The antibody fragment followed here covers a patch of helix, strand and loop on a bacterial molybdopterin synthase sulfur carrier subunit, including part of its C-terminal tail. Nobody has measured binding for these designs: every structure and effect comes from prediction.

The target: MVKVKIPHFLRSKGEQEIELEATDIRELIEKLEERIHGVKSIIYDEKGDLNPFINIFVNDEDIRFLEGLDTKLKDGDKILIMPAIAGGDEN

The starting antibody: VH: DVQLQESGPSLVKPSQTLSLTCSVTGDSVSKNMWSWIRKFPGNRLEYMGFVNQVGKKFYNPSLKSRISITRDTSKNQYYLDLNSVTTEDTATYYCANQNFLYWGQGTLVTVSA VL: DIVLTQSPATLSVTPGNSVSLSCRASQSVILMHHWYQQKSHESPRLLIKYADESVSGIPSRFSGSGSGTDFTLSINSVETEDFGMYFCQQAGSDGVTFGGGTKLEIK

This is the structural model for those sequences.
Amino acid sequence: MVKVKIPHFLRSKGEQEIELEATDIRELIEKLEERIHGVKSIIYDEKGDLNPFINIFVNDEDIRFLEGLDTKLKDGDKILIMPAIAGGDEN
Amino acid sequence: DVQLQESGPSLVKPSQTLSLTCSVTGDSVSKNMWSWIRKFPGNRLEYMGFVNQVGKKFYNPSLKSRISITRDTSKNQYYLDLNSVTTEDTATYYCANQNFLYWGQGTLVTVSA
Amino acid sequence: DIVLTQSPATLSVTPGNSVSLSCRASQSVILMHHWYQQKSHESPRLLIKYADESVSGIPSRFSGSGSGTDFTLSINSVETEDFGMYFCQQAGSDGVTFGGGTKLEIK
């Protein structure tokens, strides 16, 4: 199980965190889409790459410094998805 | 705390390139996204673009053919180059961090013959 | 581009009264919506993030509301230090835009 902190543009019922089972970031986004419709069209650009206005962190490390969307996940990992230019005090 | 400081010329002639430097302390240019914003006379704000943690850029489409944002991680600085300026580019230019919590003090650049 | 229309352009208020500032978007705002204050000769100051969340160090008399295309900044019991310019900002997959601003001035 990994914990995903839900950004404001994805909050539908006031949820701030969701627990999901996922082995990498791509699977995480698929599972998140099942819970929140439209998440993939926001997270991915038209080429299927990470939207440049979105940051994704695994245990405080930006996945762009890891394996990107193919970054592997382990039980207990903490995922933060946030707008790249408006993250604010969410850190 | 993060501090940002713009520097560069205050006067630029039309058709020249406007070049500004943002010096960053308290954070690493290599680990975050960094933005340029300008405010025109009359208080209109315009987002110009960013450079991100891996050196990728986003430019406002209205400026895309004229703008370049670059960085020098060894100096902990990032830069704005705006080509072929006109008097309509007269503005106060700000650098800002990715969450817009920290802004530079701004530098007025006048474009005049 | 998403156009943000702020109204009114100028708002005259007697200190102690409460006011609301409007920001309307031409399309639904997806990623974020923020409010900024800018006083003369100062840099913009973030007041409200994500439409309705408080920012550390900002007086509680500032609050935000709204979603989609309609956003409001409320200032309860305006103080003399509150006079200045107020801007809304949005970000989406197509970029970042600011509203034209509302000038808050003493009546």
């Amino acid at each position: 199980m990994v914990k995903v902190k839900i950004p404001h543009f994805l909050r539908s019922k006031g949820e701030q965190e969701i627990e999901l089972e996922a082995t990498d970031i791509r699977e995480l986004i698929e599972k998140l889409e099942e819970r929140i419709h439209g998440v993939k069209s926001i997270i991915y650009d038209e080429k299927g790459d990470l939207n440049p206005f979105i940051n994704i962190f695994v245990n405080d490390e930006d996945i762009r410094f890891l394996e990107g969307l193919d970054t592997k996940l382990k039980d207990g990992d903490k995922i933060l998805i946030m707008p790249a230019i408006a993250g604010g005090d969410e850190n | 705390d993060v501090q940002l400081q713009e520097s560069g010329p205050s006067l630029v002639k039309p058709s020249q390139t406007l070049s500004l430097t943002c010096s960053v302390t308290g954070d690493s240019v290599s680990k975050n996204m960094w933005s340029w914003i300008r405010k025109f006379p009359g208080n209109r704000l315009e987002y110009m673009g960013f450079v991100n943690q891996v050196g990728k850029k986003f430019y406002n489409p209205s400026l895309k053919s004229r703008i370049s944002i670059t960085r020098d991680t060894s100096k902990n600085q990032y830069y704005l180059d705006l080509n072929s300026v006109t008097t309509e580019d007269t503005a106060t230019y700000y650098c800002a961090n990715q969450n817009f919590l920290y802004w530079g003090q701004g530098t007025l650049v006048t474009v005049s013959a | 581009d998403i156009v943000l229309t702020q109204s009114p352009a100028t708002l005259s208020v007697t200190p102690g009264n409460s006011v609301s500032l409007s920001c309307r978007a031409s399309q639904s705002v997806i990623l974020m919506h923020h409010w900024y204050q800018q006083k003369s000769h100062e840099s913009p100051r973030l007041l409200i993030k994500y439409a309705d969340e408080s920012v550390s160090g900002i007086p509680s008399r500032f609050s935000g509301s709204g979603s989609g295309t309609d956003f409001t900044l409320s200032i309860n019991s305006v103080e003399t230090e509150d006079f200045g310019m107020y801007f809304c900002q949005q970000a989406g997959s197509d970029g970042v835009t600011f509203g034209g601003g509302t000038k808050l001035e003493i009546k």

Heavy and light chain residues carry the prefixes H: and L:, and target residues have none. Numbering is sequential along each chain. Initially, CDR-H2 lies against P52, F53, R64 and F65, CDR-H3 meets the tail at I85 and A86, and CDR-L1 rests on F9 and I42. Each round modifies the incumbent, the best design so far.

Round 1 replaces D with S at position L:94, in CDR-L3, and computed binding stays about level. Neither side chain makes steady contact with the target, which may be why the charge matters little. The starting design remains the incumbent.

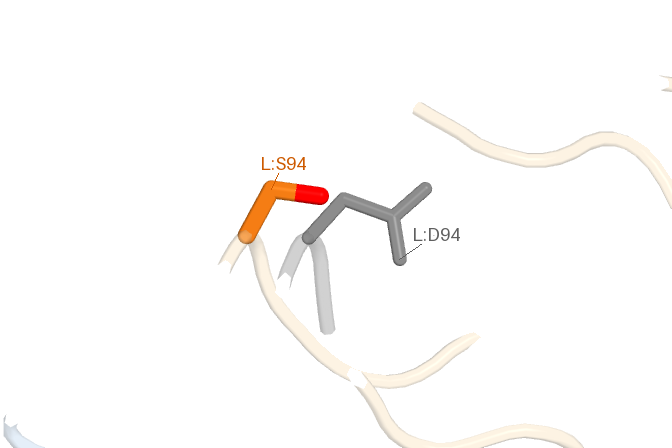
D to S at L:94, with the old side chain gray and the new one orange; target residues would be blue, but none is near enough to draw. Only one of the repeated predictions is pictured each time, with dashes for its possible hydrogen bonds; the text follows the consensus of the predictions, so the two can differ.

Round 2 combines V to I at H:54, N to S at H:99 and L to V at L:31, and is predicted to weaken binding. The original residues touch R64 and F65, A86, and F9, respectively. The variant cannot be placed reliably, so its contacts offer no explanation, and it is dropped.

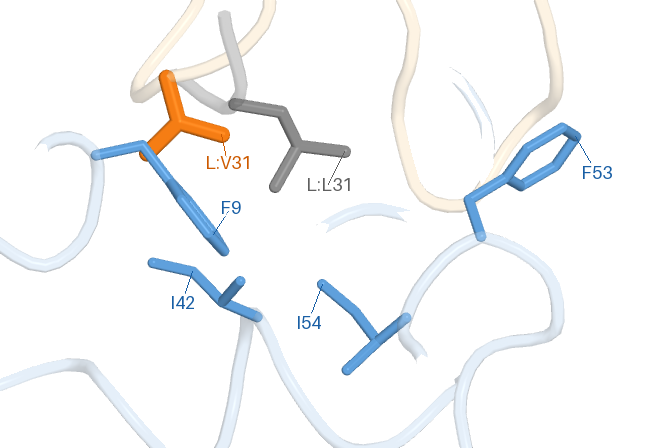
L to V at L:31, beside F9, I42, F53 and I54.

In round 3, Y to R at L:50, S to G at L:93 and G to P at L:95 send computed binding down. L:Y50, in CDR-L2, hydrogen-bonds to the G87 backbone, while the other two only graze the target. Trading an aromatic ring for a flexible cation could be costly, as could altered loop flexibility, but the variant's position is too uncertain to tell.

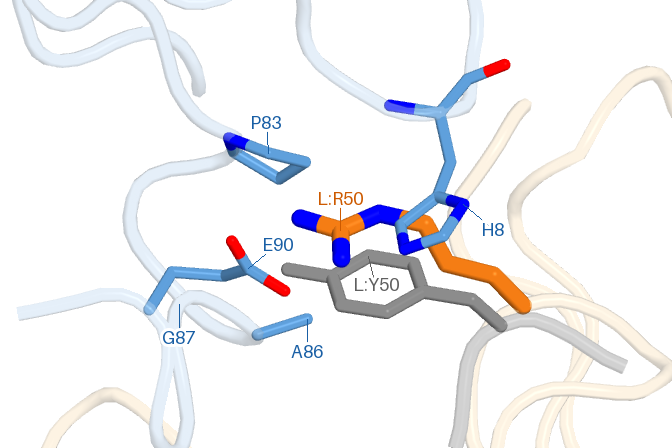
Y to R at L:50, overlaid on the earlier pose near H8, P83, A86, G87 and E90.

Round 4 brings N to L at H:52, N to Y at H:99, M to F at L:32 and G to N at L:92, a set predicted to be damaging. The new aromatic rings replace residues lying against A86 and I85. Crowding of the tail is plausible, though no dependable pose emerges to show it.

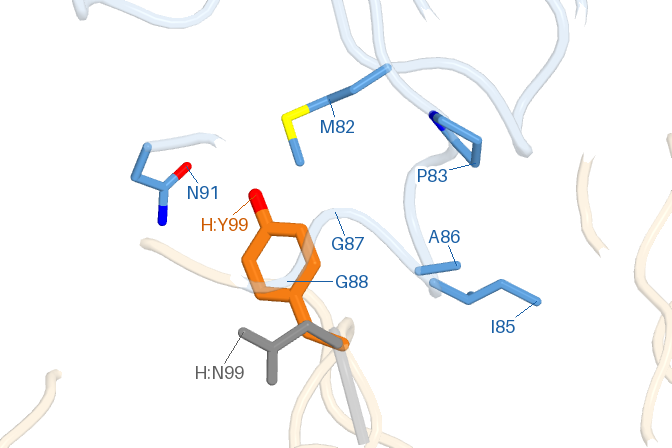
N to Y at H:99, overlaid on the earlier pose beside I85, A86 and G87.

Round 5 tries F to Y at H:50, A to S at L:91, G to S at L:92 and S to Y at L:93, and computed binding falls. Each adds a hydroxyl or a ring, mostly near F53, where H:F50 supplies nonpolar contact. The pose is unresolved and the cause unclear, and the starting design still stands.

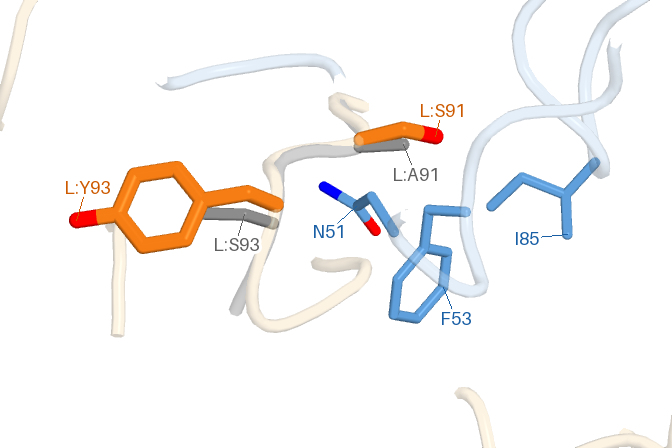
S to Y at L:93 and A to S at L:91, overlaid on the earlier pose near N51, F53 and I85.

Round 6 makes Q to E at H:98, N to S at H:99, I to Y at L:30 and D to S at L:94, which together are predicted to strengthen binding. H:E98 hydrogen-bonds to N55 and lies against A84, while the backbone bond to A86 passes from H:98 to H:S99. In CDR-L1, L:Y30 meets S41 where isoleucine met I42. The L:94 replacement made no difference alone, so the others probably contribute more. All four enter the new incumbent.

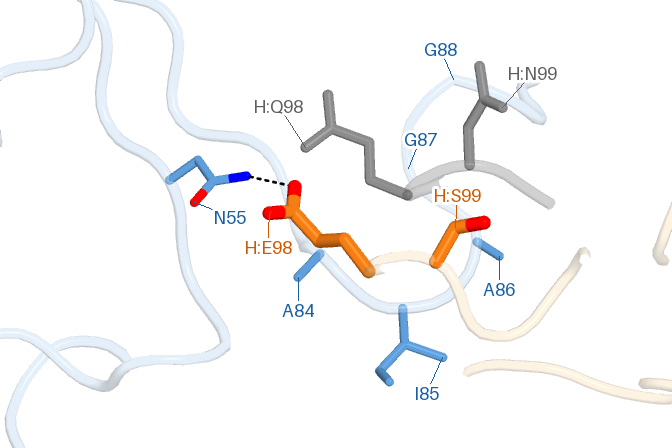
N to S at H:99 and Q to E at H:98, with N55 and the tail from A84 to G88.

Round 7 changes F to Y at H:100, L to V at H:101, S to L at L:56 and V to I at L:96, and computed binding drops sharply. The old residues touch I85, A86, D89 and F53, respectively. Leucine cannot reproduce the side-chain hydrogen bond from L:S56 to D89, but without a trustworthy pose the loss cannot be assigned. The variant is discarded.

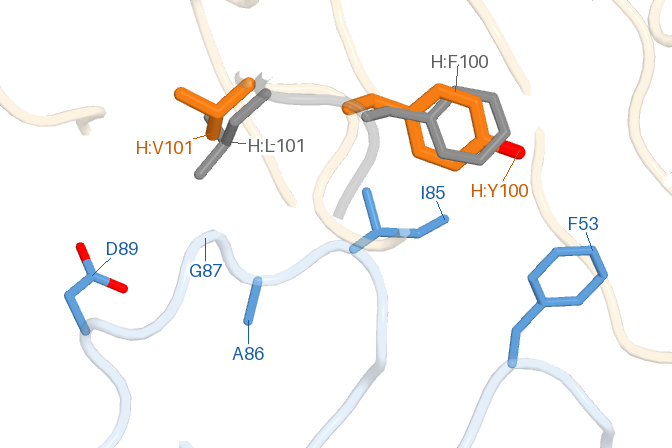
F to Y at H:100 and L to V at H:101, near F53, I85 and A86.

Round 8 is a single replacement, S to Y at H:99, and is predicted to be severely damaging. Serine sits against A86 with the two backbones bonded, whereas the tyrosine variant finds no convincing placement. A large ring probably prevents that close approach, which would also fit round 4. Serine stays.

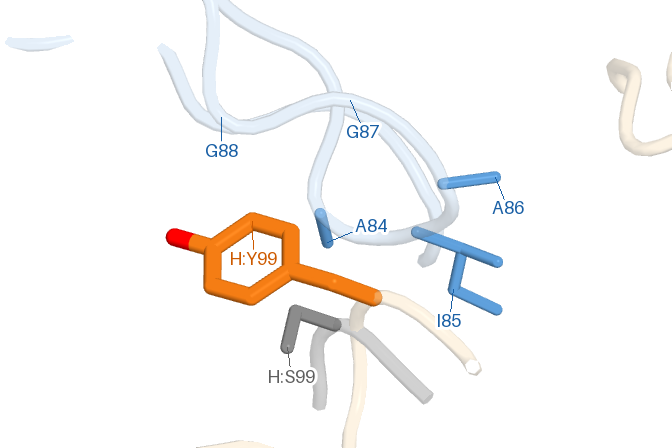
S to Y at H:99, beside the tail from A84 to G88.

With L to G at H:101, G to L at L:92 and G to T at L:95, round 9 sends computed binding up. Where glycine barely reached the target, L:L92 rests on I42 and bonds to N51 through its backbone, a plausible gain in nonpolar burial. H:G101 gives up the A86 contact, and L:T95 makes no steady one. Elsewhere, H:F100 reaches F53 and H:K56 pairs with D49, while H:S99 loses its bond to A86. This design becomes the incumbent.

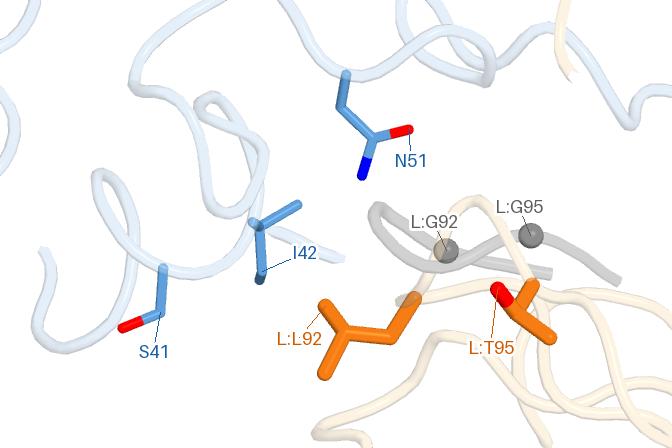
G to L at L:92 and G to T at L:95, with S41, I42 and N51.

Round 10 introduces S to D at H:99, F to W at H:100 and V to N at L:96, and is predicted to weaken binding greatly. Contacts with F53 and I85 persist, and H:D99 even bonds to the G87 backbone. However, the bonds from H:E98 to N55 and from L:Y50 to the I85 backbone disappear. Extra bulk and polarity against nonpolar residues may disturb the fit, and nothing is kept.

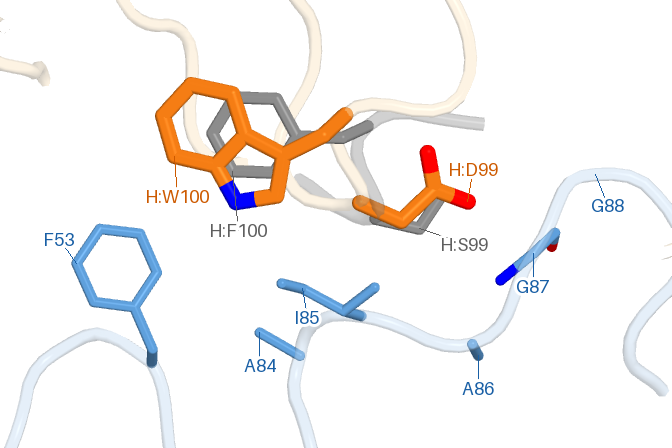
S to D at H:99 and F to W at H:100, with F53 and the tail from A84 to G88.

In round 11, S to N at H:99, Y to M at L:50 and A to G at L:91 lower computed binding. Methionine still covers F9, P83 and I85 but lacks the hydroxyl to bond with the I85 backbone, and glycine only brushes F53. A new bond from H:N99 to the G88 backbone apparently does not compensate, so the incumbent holds.

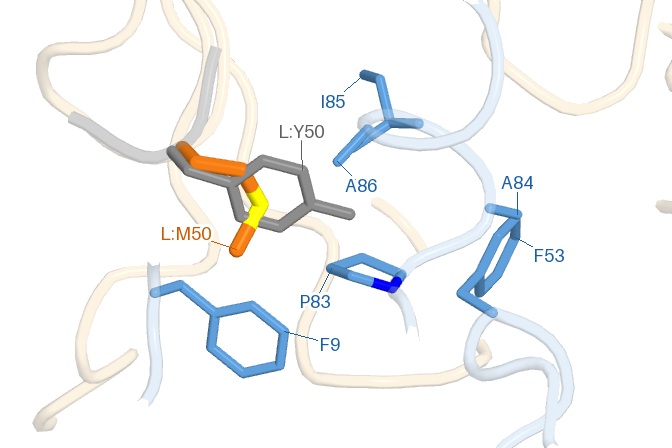
Y to M at L:50, among F9, F53, P83 and I85.

Round 12 joins V to I at H:54, F to N at H:58 and A to T at L:91, a combination predicted to be advantageous. H:I54 keeps R64 and F65, and L:T91 keeps F53, each with a slightly larger side chain that may fill space better. H:N58 skims K47, replacing a ring that had lost steady contact, and L:S94 gains a hydrogen bond to E46. No one replacement can be credited, and all three carry forward.

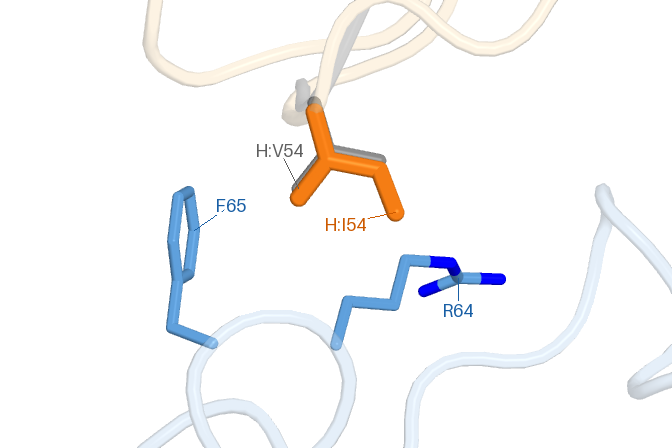
V to I at H:54, against R64 and F65.

Round 13 makes K to R at H:56, E to N at H:98, S to K at H:99 and Y to D at L:30, and computed binding goes down. The salt bridge to D49 and the bond to N55 vanish. L:D30 pairs with R11 but abandons G38 and S41, which tyrosine covered, while H:K99 bonds to the E90 backbone. These new polar contacts seem a poor trade, and the variant is set aside.

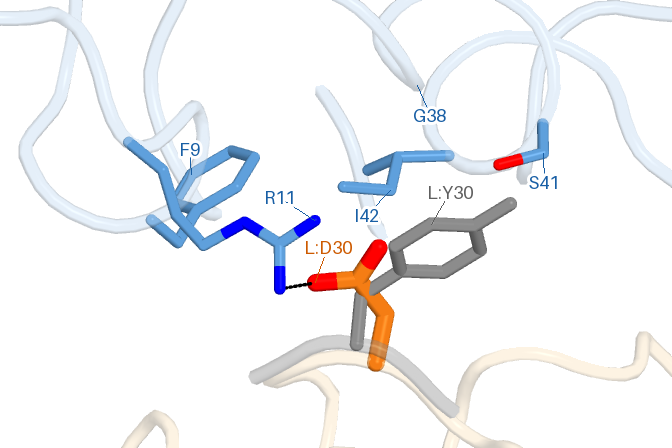
Y to D at L:30, with R11, G38, S41 and I42.

Round 14 replaces M with L at H:33, in CDR-H1, and is predicted to be tolerated, with essentially no change. Both side chains rest on P52 and F53, suggesting that either medium-sized nonpolar residue serves. The incumbent keeps methionine.

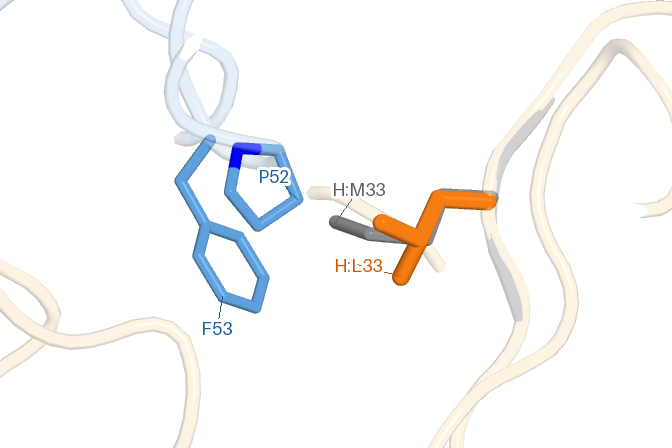
M to L at H:33, against P52 and F53.

Round 15 replaces K with P at framework position L:49, and computed binding rises. Lysine touched I85 and bonded to the A86 backbone, whereas proline simply lies against A86. L:L46 now reaches I85, H:F100 lets go of it, and the L:T91 backbone bonds to N51. The compact, uncharged ring may let the tail settle better against the light chain. Proline joins the incumbent.

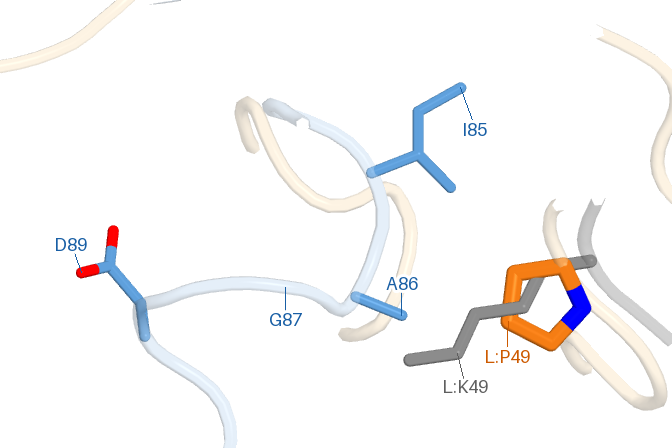
K to P at L:49, beside I85, A86, G87 and D89.

Round 16 tries Q to E at H:53, E to N at H:98 and T to W at L:91, and is predicted to be heavily damaging. H:E53 loses F65, and H:N98 bonds to the A84 backbone instead of N55. Tryptophan retains F53 and I85, but the backbone bond to N51 goes, as does the bond from L:S93 to E46. Its bulk may displace CDR-L3.

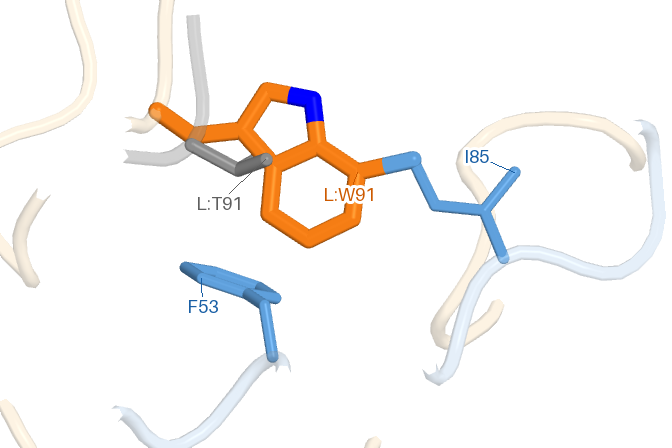
T to W at L:91, with F53 and I85.

The best design is therefore the one from round 15, with a confidently modelled interface and predicted binding far above that of the start.

Its sequence: VH: DVQLQESGPSLVKPSQTLSLTCSVTGDSVSKNMWSWIRKFPGNRLEYMGFVNQIGKKNYNPSLKSRISITRDTSKNQYYLDLNSVTTEDTATYYCANESFGYWGQGTLVTVSA VL: DIVLTQSPATLSVTPGNSVSLSCRASQSVYLMHHWYQQKSHESPRLLIPYADESVSGIPSRFSGSGSGTDFTLSINSVETEDFGMYFCQQTLSSTVTFGGGTKLEIK

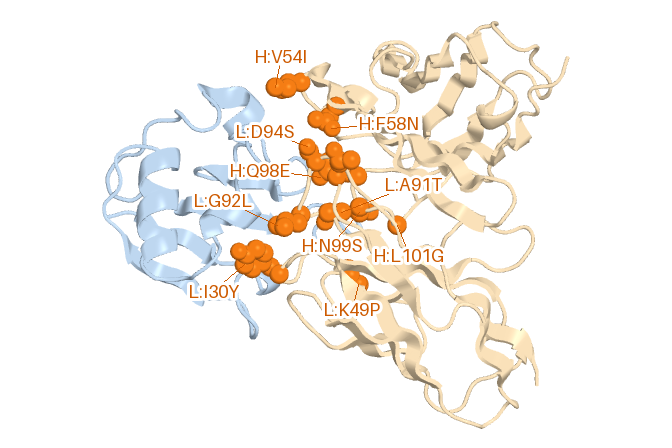
The final complex, with the target pale blue, the antibody pale orange and side chains that differ from the start as orange spheres.

On this target, the predictions favor close nonpolar coverage of F9, I42, P52, F53 and I85, edged with hydrogen bonds. In the light chain, that means tyrosine at L:30 and L:50, where a ring can both pack and bond, leucine at L:92 against I42, modestly sized threonine at L:91, and proline at L:49 beside A86. In the heavy chain, they favor methionine or leucine at H:33, isoleucine at H:54, phenylalanine at H:100, glutamate at H:98 to reach N55, and a small serine at H:99.

The clearest thing to avoid is tyrosine at H:99. Tryptophan at L:91 or H:100, asparagine at H:98 and loss of either light chain tyrosine also accompany weaker predicted binding, though only in combination with other replacements.